# Shaping a nanobody against a bacterial SCP2 domain-containing protein

The target, an SCP2 domain-containing protein from bacteria: MTGDCATHLKNLTGGAAMASRIREMMEAMPGAFLPEKAGSNKALIQLALTGDEGGNWVIDVADGQCQVREELVANPDVTVTMDGNDFVALYNNQMNPVSAFMSGKIKVSGNVGMVMQLLNWFDR

The starting nanobody, numbered sequentially along its chain: QVQLQESGGGLVQAGGSLRLSCAASGSVSSLYLITWYRQAPGKQREWVATMISEDRILYASSVEGRFTLSRDNAKNTVYLQMNSLKPEDTAVYYCNLFQDIDGYWGQGTQVTVSS

Computed backbone of the complex, before any changes:
Amino acid sequence: MTGDCATHLKNLTGGAAMASRIREMMEAMPGAFLPEKAGSNKALIQLALTGDEGGNWVIDVADGQCQVREELVANPDVTVTMDGNDFVALYNNQMNPVSAFMSGKIKVSGNVGMVMQLLNWFDR
Amino acid sequence: QVQLQESGGGLVQAGGSLRLSCAASGSVSSLYLITWYRQAPGKQREWVATMISEDRILYASSVEGRFTLSRDNAKNTVYLQMNSLKPEDTAVYYCNLFQDIDGYWGQGTQVTVSS
Repeated sequence: MTGDCATHLKNLTGGAAMASRIREMMEAMPGAFLPEKAGSNKALIQLALTGDEGGNWVIDVADGQCQVREELVANPDVTVTMDGNDFVALYNNQMNPVSAFMSGKIKVSGNVGMVMQLLNWFDR
Repeated sequence: QVQLQESGGGLVQAGGSLRLSCAASGSVSSLYLITWYRQAPGKQREWVATMISEDRILYASSVEGRFTLSRDNAKNTVYLQMNSLKPEDTAVYYCNLFQDIDGYWGQGTQVTVSS
């Protein structure tokens, strides 16, 4: 439990700036969510970001709401594995998603189409 | 704009085969990332298979080994060959195509597998 003051003061690593950037983007995603685009769709997406600032995130869309959590879930609808920098570029419309799939930058286990549908549910 | 039309559904006995077609028309640039889904009454739409590239085709575990995706670029058509059909394969089958972020859906074709 302890919110150790060492973690409060600094848990510095060489990757703190990029981790903060990915964390900021992930934490902002629910605010960019477009419920009218998602409708009654449900999606539980495990996002496994690799590279220096990698991390495991869950994007949970249900009941017209979007939640984003840093965690691993047992039975996601789809697992997306990709480099964290590539994901930032993808989310910010700096990368063509079809080309990224074809080149292997986006590795998917499960419902591939859900990844494409997800991108349409956010004001990016 | 792209339009998708599924065909090839019908009634078949368990153990039989069907081939579904998804014909794309309009401003089609590629048949990659074409995906088949199915939906049985009272159930959520279920992913079946996706063609990411000629060498990379993904199947749901429930259909792997029984279903095969293929394409005919000259006809802008993707086929889902369904073998060893089971009653639980009964559903309306939909194809879906993404060009960039734009997603296109067909209207569906009914597959009914009797025991």

All structures and outcomes here are computed predictions, and none has been checked by experiment.

## 1. L31->D

The starting design has no reliable pose, so the contacts of L31, in the binder's CDR1, are unknown. What does L31->D do?

This variant is predicted to bind much more tightly and becomes the baseline. A defined pose appears, with D31 against target M102. That contact hardly explains the gain, though aspartate may suit a partly exposed position better than leucine.

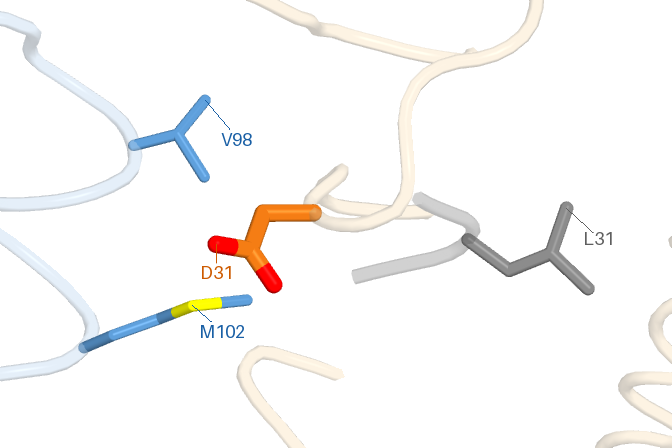
L31->D near target V98 and M102, with the old binder laid onto the new pose (old side chain gray, new orange, target blue). These views use one predicted model apiece and draw its polar contacts as dashes; a bond that most other predictions lack is treated as absent in the text.

## 2. E54->D

Binder E54, in CDR2, has no lasting target contact. Does shortening it with E54->D matter?

Predicted binding is essentially unchanged, and the baseline stays. D54 also sits clear of the target, although binder F98 now meets target M116.

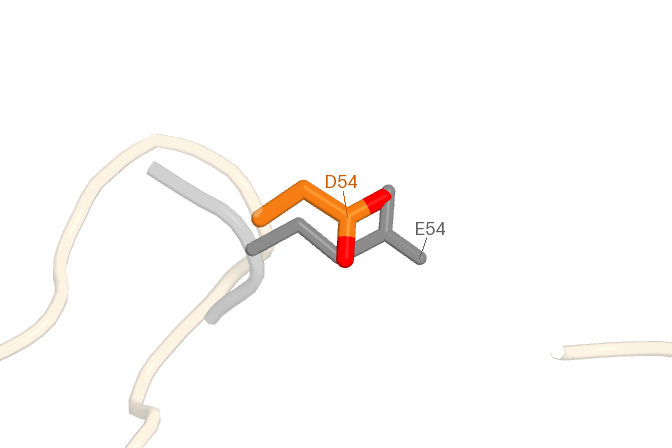
E54->D, with no target residue near enough to draw.

## 3. E54->D, F98->M, D100->N, I101->W

In the binder's CDR3, F98 and I101 rest on target P97, and D100 hydrogen-bonds to target N96. What happens when E54->D comes with F98->M, D100->N and I101->W?

The variant is predicted to bind more tightly, so all four substitutions enter the baseline. W101 spreads across target L90, P97, L119 and R124 and hydrogen-bonds to the M95 backbone. M98 meets target M116, which binder L33 leaves, while N100 lies against N96 and D54 stays clear. The broad indole ring plausibly helps, but this variant cannot apportion credit.

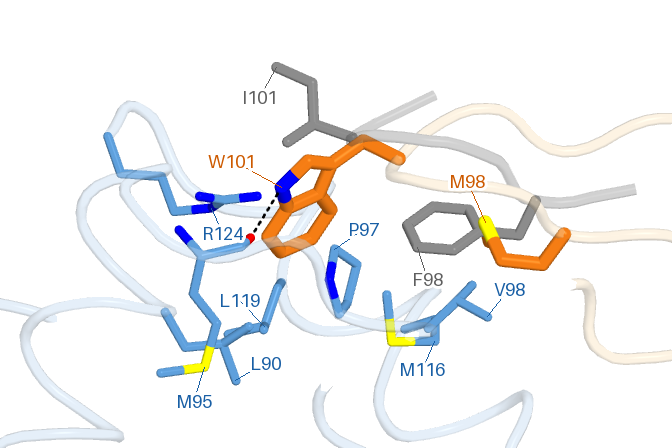
I101->W and F98->M among target L90, M95, P97, M116, L119 and R124.

## 4. L33->P

Binder L33, in CDR1, lies against target V98 and F101. How does L33->P fare?

The prediction is much weaker binding, with no dependable pose. Proline probably cannot reach across this hydrophobic patch as leucine does, and may also distort the backbone.

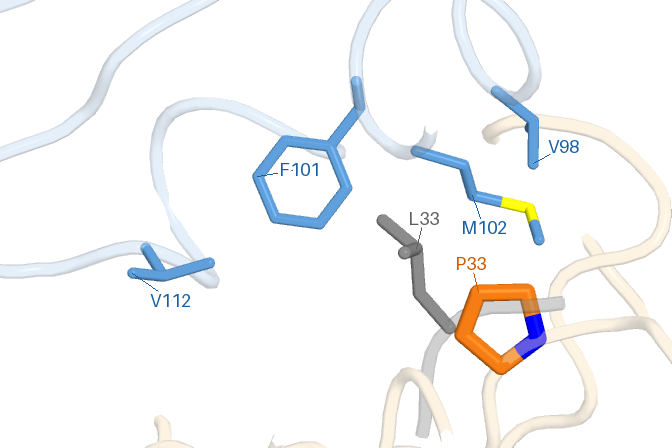
L33->P beside target V98, F101, M102 and V112.

## 5. L33->D

With leucine still covering target V98 and F101 in the baseline, what about L33->D?

This variant too is predicted to bind far more weakly, and no clear pose emerges. Burying a carboxylate against nonpolar side chains likely costs it water without supplying a polar partner.

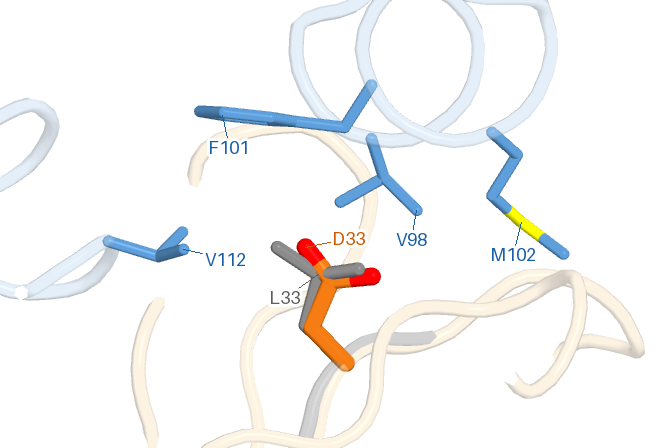
L33->D laid onto the earlier design's pose, near target V98, F101, M102 and V112.

## 6. I34->L, I52->V, M98->F, W101->F

Binder I34 has no stable target contact, I52 touches target F101 and M102, M98 touches M116, and W101 spans the patch around P97. What follows from I34->L, I52->V, M98->F and W101->F together?

Much weaker binding is predicted. L34 stays clear, V52 loses M102, and F98 adds P97 and V98. Binder F101 lies on target N93, M95, N96 and P97, giving up L90, L119, R124 and the backbone hydrogen bond. Smaller side chains at 52 and 101 may cover too little, but no single substitution can be blamed.

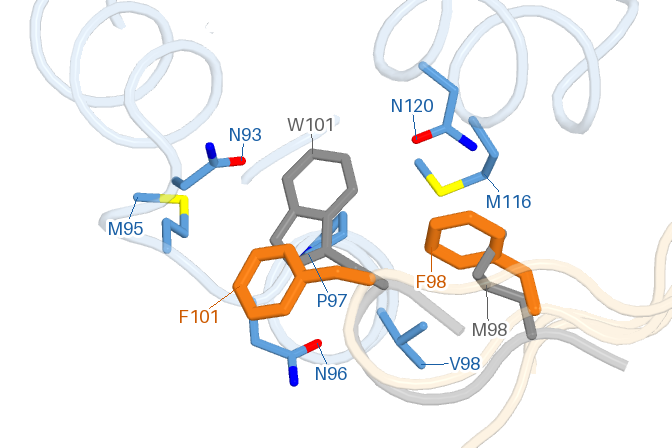
W101->F and M98->F near target N93, M95, N96, P97, V98 and M116.

## 7. L33->F

Back at binder L33, against target V98 and F101, what does the larger hydrophobic side chain of L33->F bring?

The variant is predicted to bind much more weakly. F33 keeps both partners and adds target M116, while binder N100 loses its packing on N96. Taken with proline and aspartate, this suggests that the site needs leucine's shape as well as its hydrophobicity.

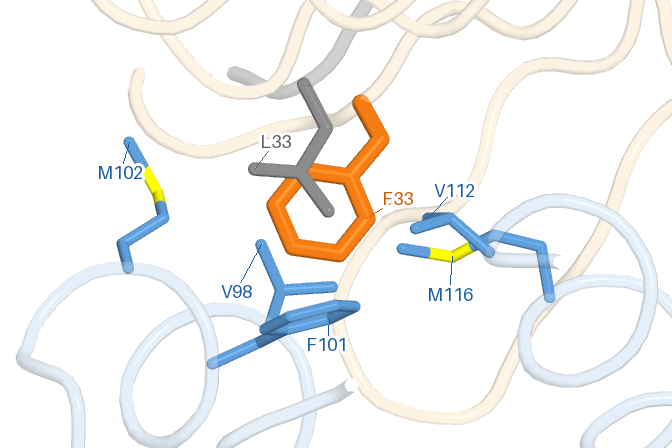
L33->F beside target V98, F101 and M116.

## 8. W101->Y

Binder W101 touches target L90, P97, L119 and R124 and hydrogen-bonds to the M95 backbone. How does W101->Y compare?

Predicted binding is about level, and tryptophan stays. Y101 rests on target N93 and P97 and hydrogen-bonds to the backbones of L90 and M95, while binder N100 now hydrogen-bonds to N96. These polar contacts may offset the reduced packing. Both rings carry a hydrogen-bond donor, which phenylalanine lacks.

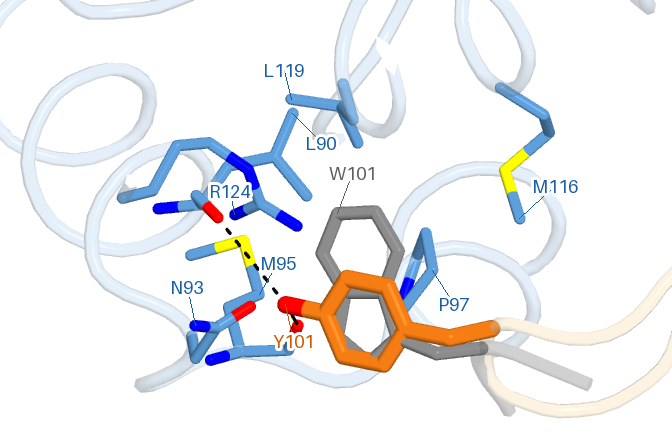
W101->Y among target L90, N93, M95, P97, L119 and R124.

## 9. D31->N, I57->K, N100->D, W101->I

Binder D31 touches target M102, I57 has no persistent contact, N100 lies on N96, and W101 covers the P97 patch. Where do D31->N, I57->K, N100->D and W101->I lead?

They give a variant predicted to bind far more weakly, in a shifted pose. N31 keeps M102 and K57 stays clear, but D100 only grazes N96, P97 and V98, and I101 holds just P97. Binder I52 also loses target F101. Removing the aromatic ring is a plausible cause, though it is not isolated.

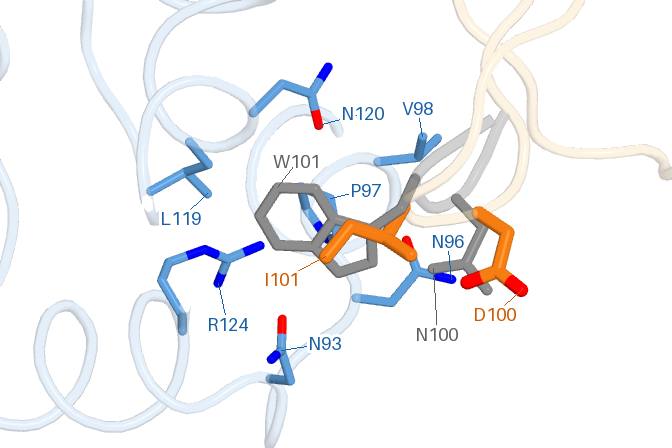
W101->I and N100->D near target N96, P97, V98, L119 and R124.

## 10. L58->P

Binder L58, in CDR2, rests on target V112. What does proline do here, in L58->P?

This variant is predicted to bind more tightly and becomes the baseline. P58 keeps V112, and binder L33 regains target M116. The contacts change too little to settle why, but proline may stiffen the backbone in a useful shape.

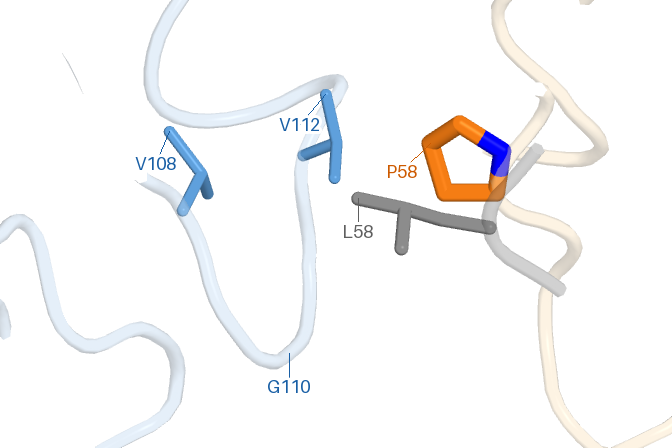
L58->P near target V108, G110 and V112.

## 11. M98->F

In this baseline, binder M98 lies against target P97 and V98. What does M98->F do alone?

The predicted result is much weaker binding. F98 touches V98 and M116, and binder N100 trades packing on N96 for a hydrogen bond. Framework residue Y37 loses its packing on target G113 and Q117. The rigid ring may disturb the surrounding fit where flexible methionine adapts, which could also account for part of variant 6's loss.

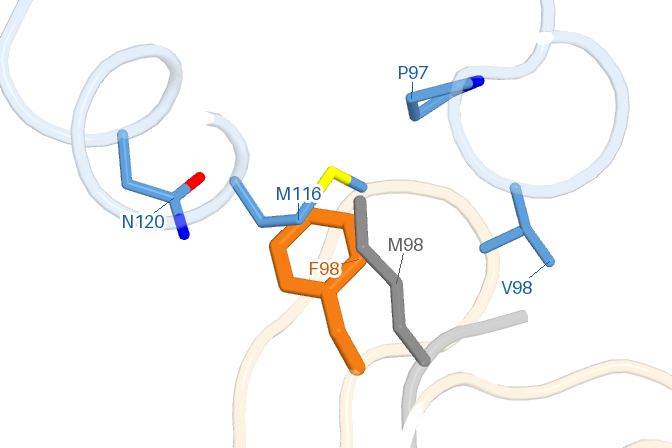
M98->F near target P97, V98, M116 and N120.

## 12. R56->K

Binder R56, in CDR2, hydrogen-bonds to the backbones of target F101 and M102. Does R56->K, which keeps the charge, make a difference?

There is little change in predicted binding, and arginine stays. K56 merely brushes target F101, M102 and G104, so those hydrogen bonds seem dispensable, perhaps because water can replace them.

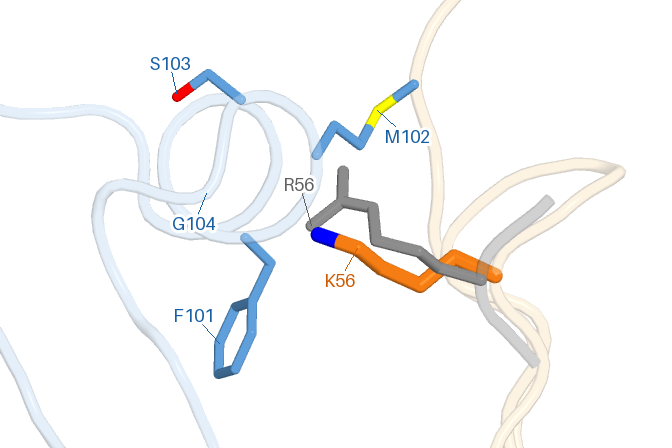
R56->K beside target F101, M102, S103 and G104.

## 13. Y32->L, L33->D, I52->F, W101->L

Binder Y32 grazes target V98, L33 touches V98, F101 and M116, I52 touches F101 and M102, and W101 covers the P97 patch. What comes of Y32->L, L33->D, I52->F and W101->L?

The variant is predicted to bind much more weakly and has no reliable pose. L33->D did the same alone on an earlier baseline, so it may suffice here, leaving the other substitutions hard to judge.

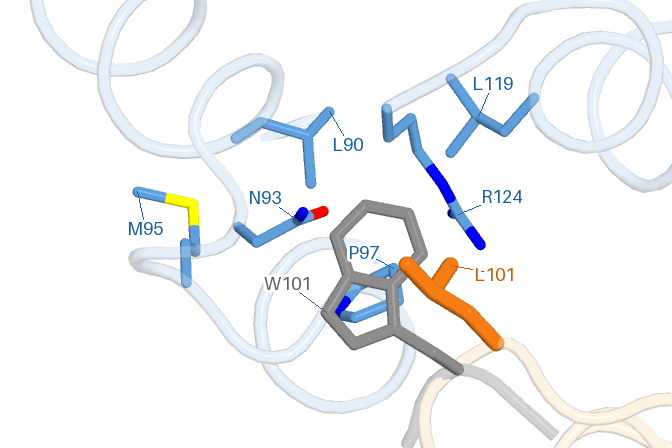
W101->L laid onto the earlier design's pose, near target L90, M95, P97, L119 and R124.

## 14. D31->Y, L33->G, T35->S, M98->R

Binder D31, L33 and M98 together cover target P97, V98, F101, M102 and M116, while T35 skims G113 and M116. How does the binder respond to D31->Y, L33->G, T35->S and M98->R?

Far weaker binding is predicted, in a different pose. R98 forms salt bridges with target D60 and D63, S35 hydrogen-bonds to Q65 and the D63 backbone, G33 grazes Q65, and Y31 has no lasting contact. Losing leucine and methionine probably undermines the hydrophobic interface, and the polar contacts elsewhere do not compensate.

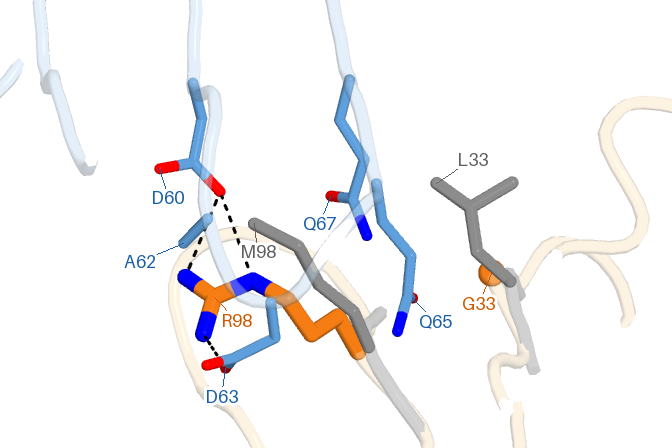
M98->R and L33->G, with the old binder laid onto the new pose, near target D60, A62, D63, Q65 and Q67.

## 15. N100->I

Binder N100 lies against target N96. What is the effect of N100->I?

This variant is predicted to bind more weakly. I100 only brushes target N96, P97 and V98, much as aspartate did in variant 9. A neutral amide may fit beside N96 better than a branched hydrocarbon.

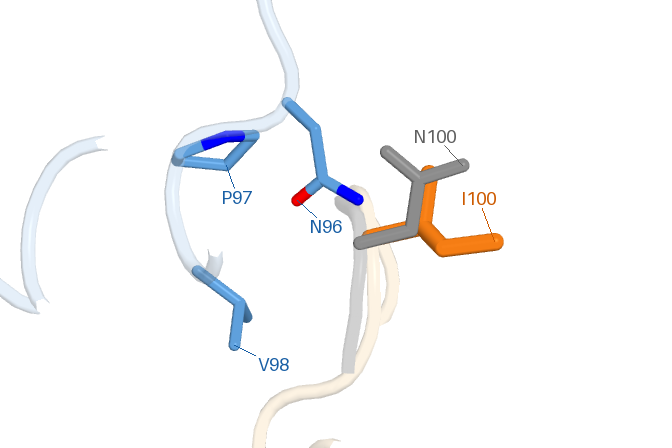
N100->I near target N96, P97 and V98.

## 16. Y32->V

Binder Y32, in CDR1, makes only glancing contact with target V98. What happens with Y32->V?

Weaker binding is predicted. V32 grazes V98 and M102, but binder L33 loses target M116, and Y37 loses its packing and backbone hydrogen bond with G113. Tyrosine may therefore act indirectly, by positioning its neighbors.

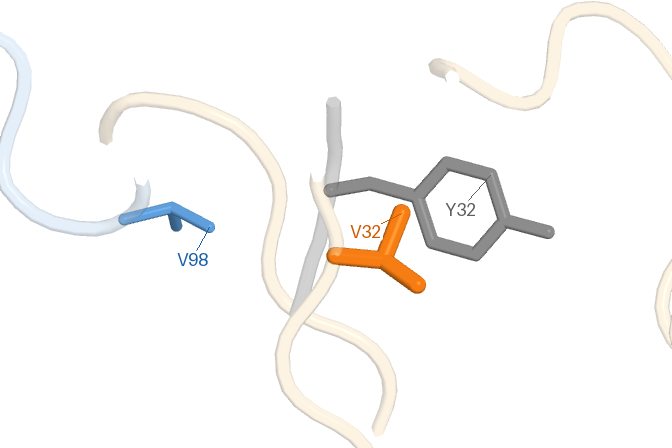
Y32->V beside target V98.

## What this target wants

The best design is variant 10, carrying L31->D, E54->D, L58->P, F98->M, D100->N and I101->W. It has a confidently modelled interface and is predicted to bind much more tightly than the start.

Its sequence: QVQLQESGGGLVQAGGSLRLSCAASGSVSSDYLITWYRQAPGKQREWVATMISDDRIPYASSVEGRFTLSRDNAKNTVYLQMNSLKPEDTAVYYCNLMQNWDGYWGQGTQVTVSS

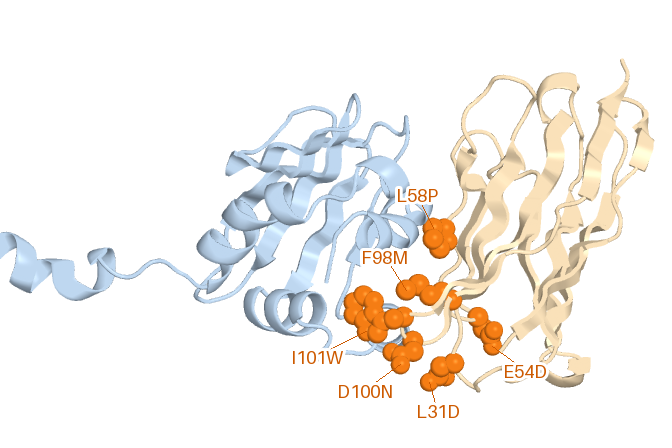
The final complex, with the target pale blue, the binder pale orange and side chains that differ from the start as orange spheres.

The predictions favor close-fitting hydrophobic side chains on the target's helical surface: binder L33 on V98, F101 and M116, I52 on F101 and M102, and flexible M98 on P97 and V98. At binder position 101 they favor an aromatic ring with a hydrogen-bond donor, tryptophan or tyrosine, covering target P97 and bonding to the M95 backbone.

Around this center, they favor binder D31 beside target M102, P58 on V112, N100 against N96, and Y32 in a supporting role. Binder Y37, W47 and T50, never varied, cover target N111 to G113 and Q117, while Q44 hydrogen-bonds to the S40 backbone. Binder position 54 accepts either acid, and 56 either arginine or lysine.

The predictions disfavor proline, aspartate or phenylalanine at binder position 33, phenylalanine at 98, isoleucine at 100 and valine at 32. An added contact is no guarantee of tighter predicted binding, especially when neighboring residues lose theirs.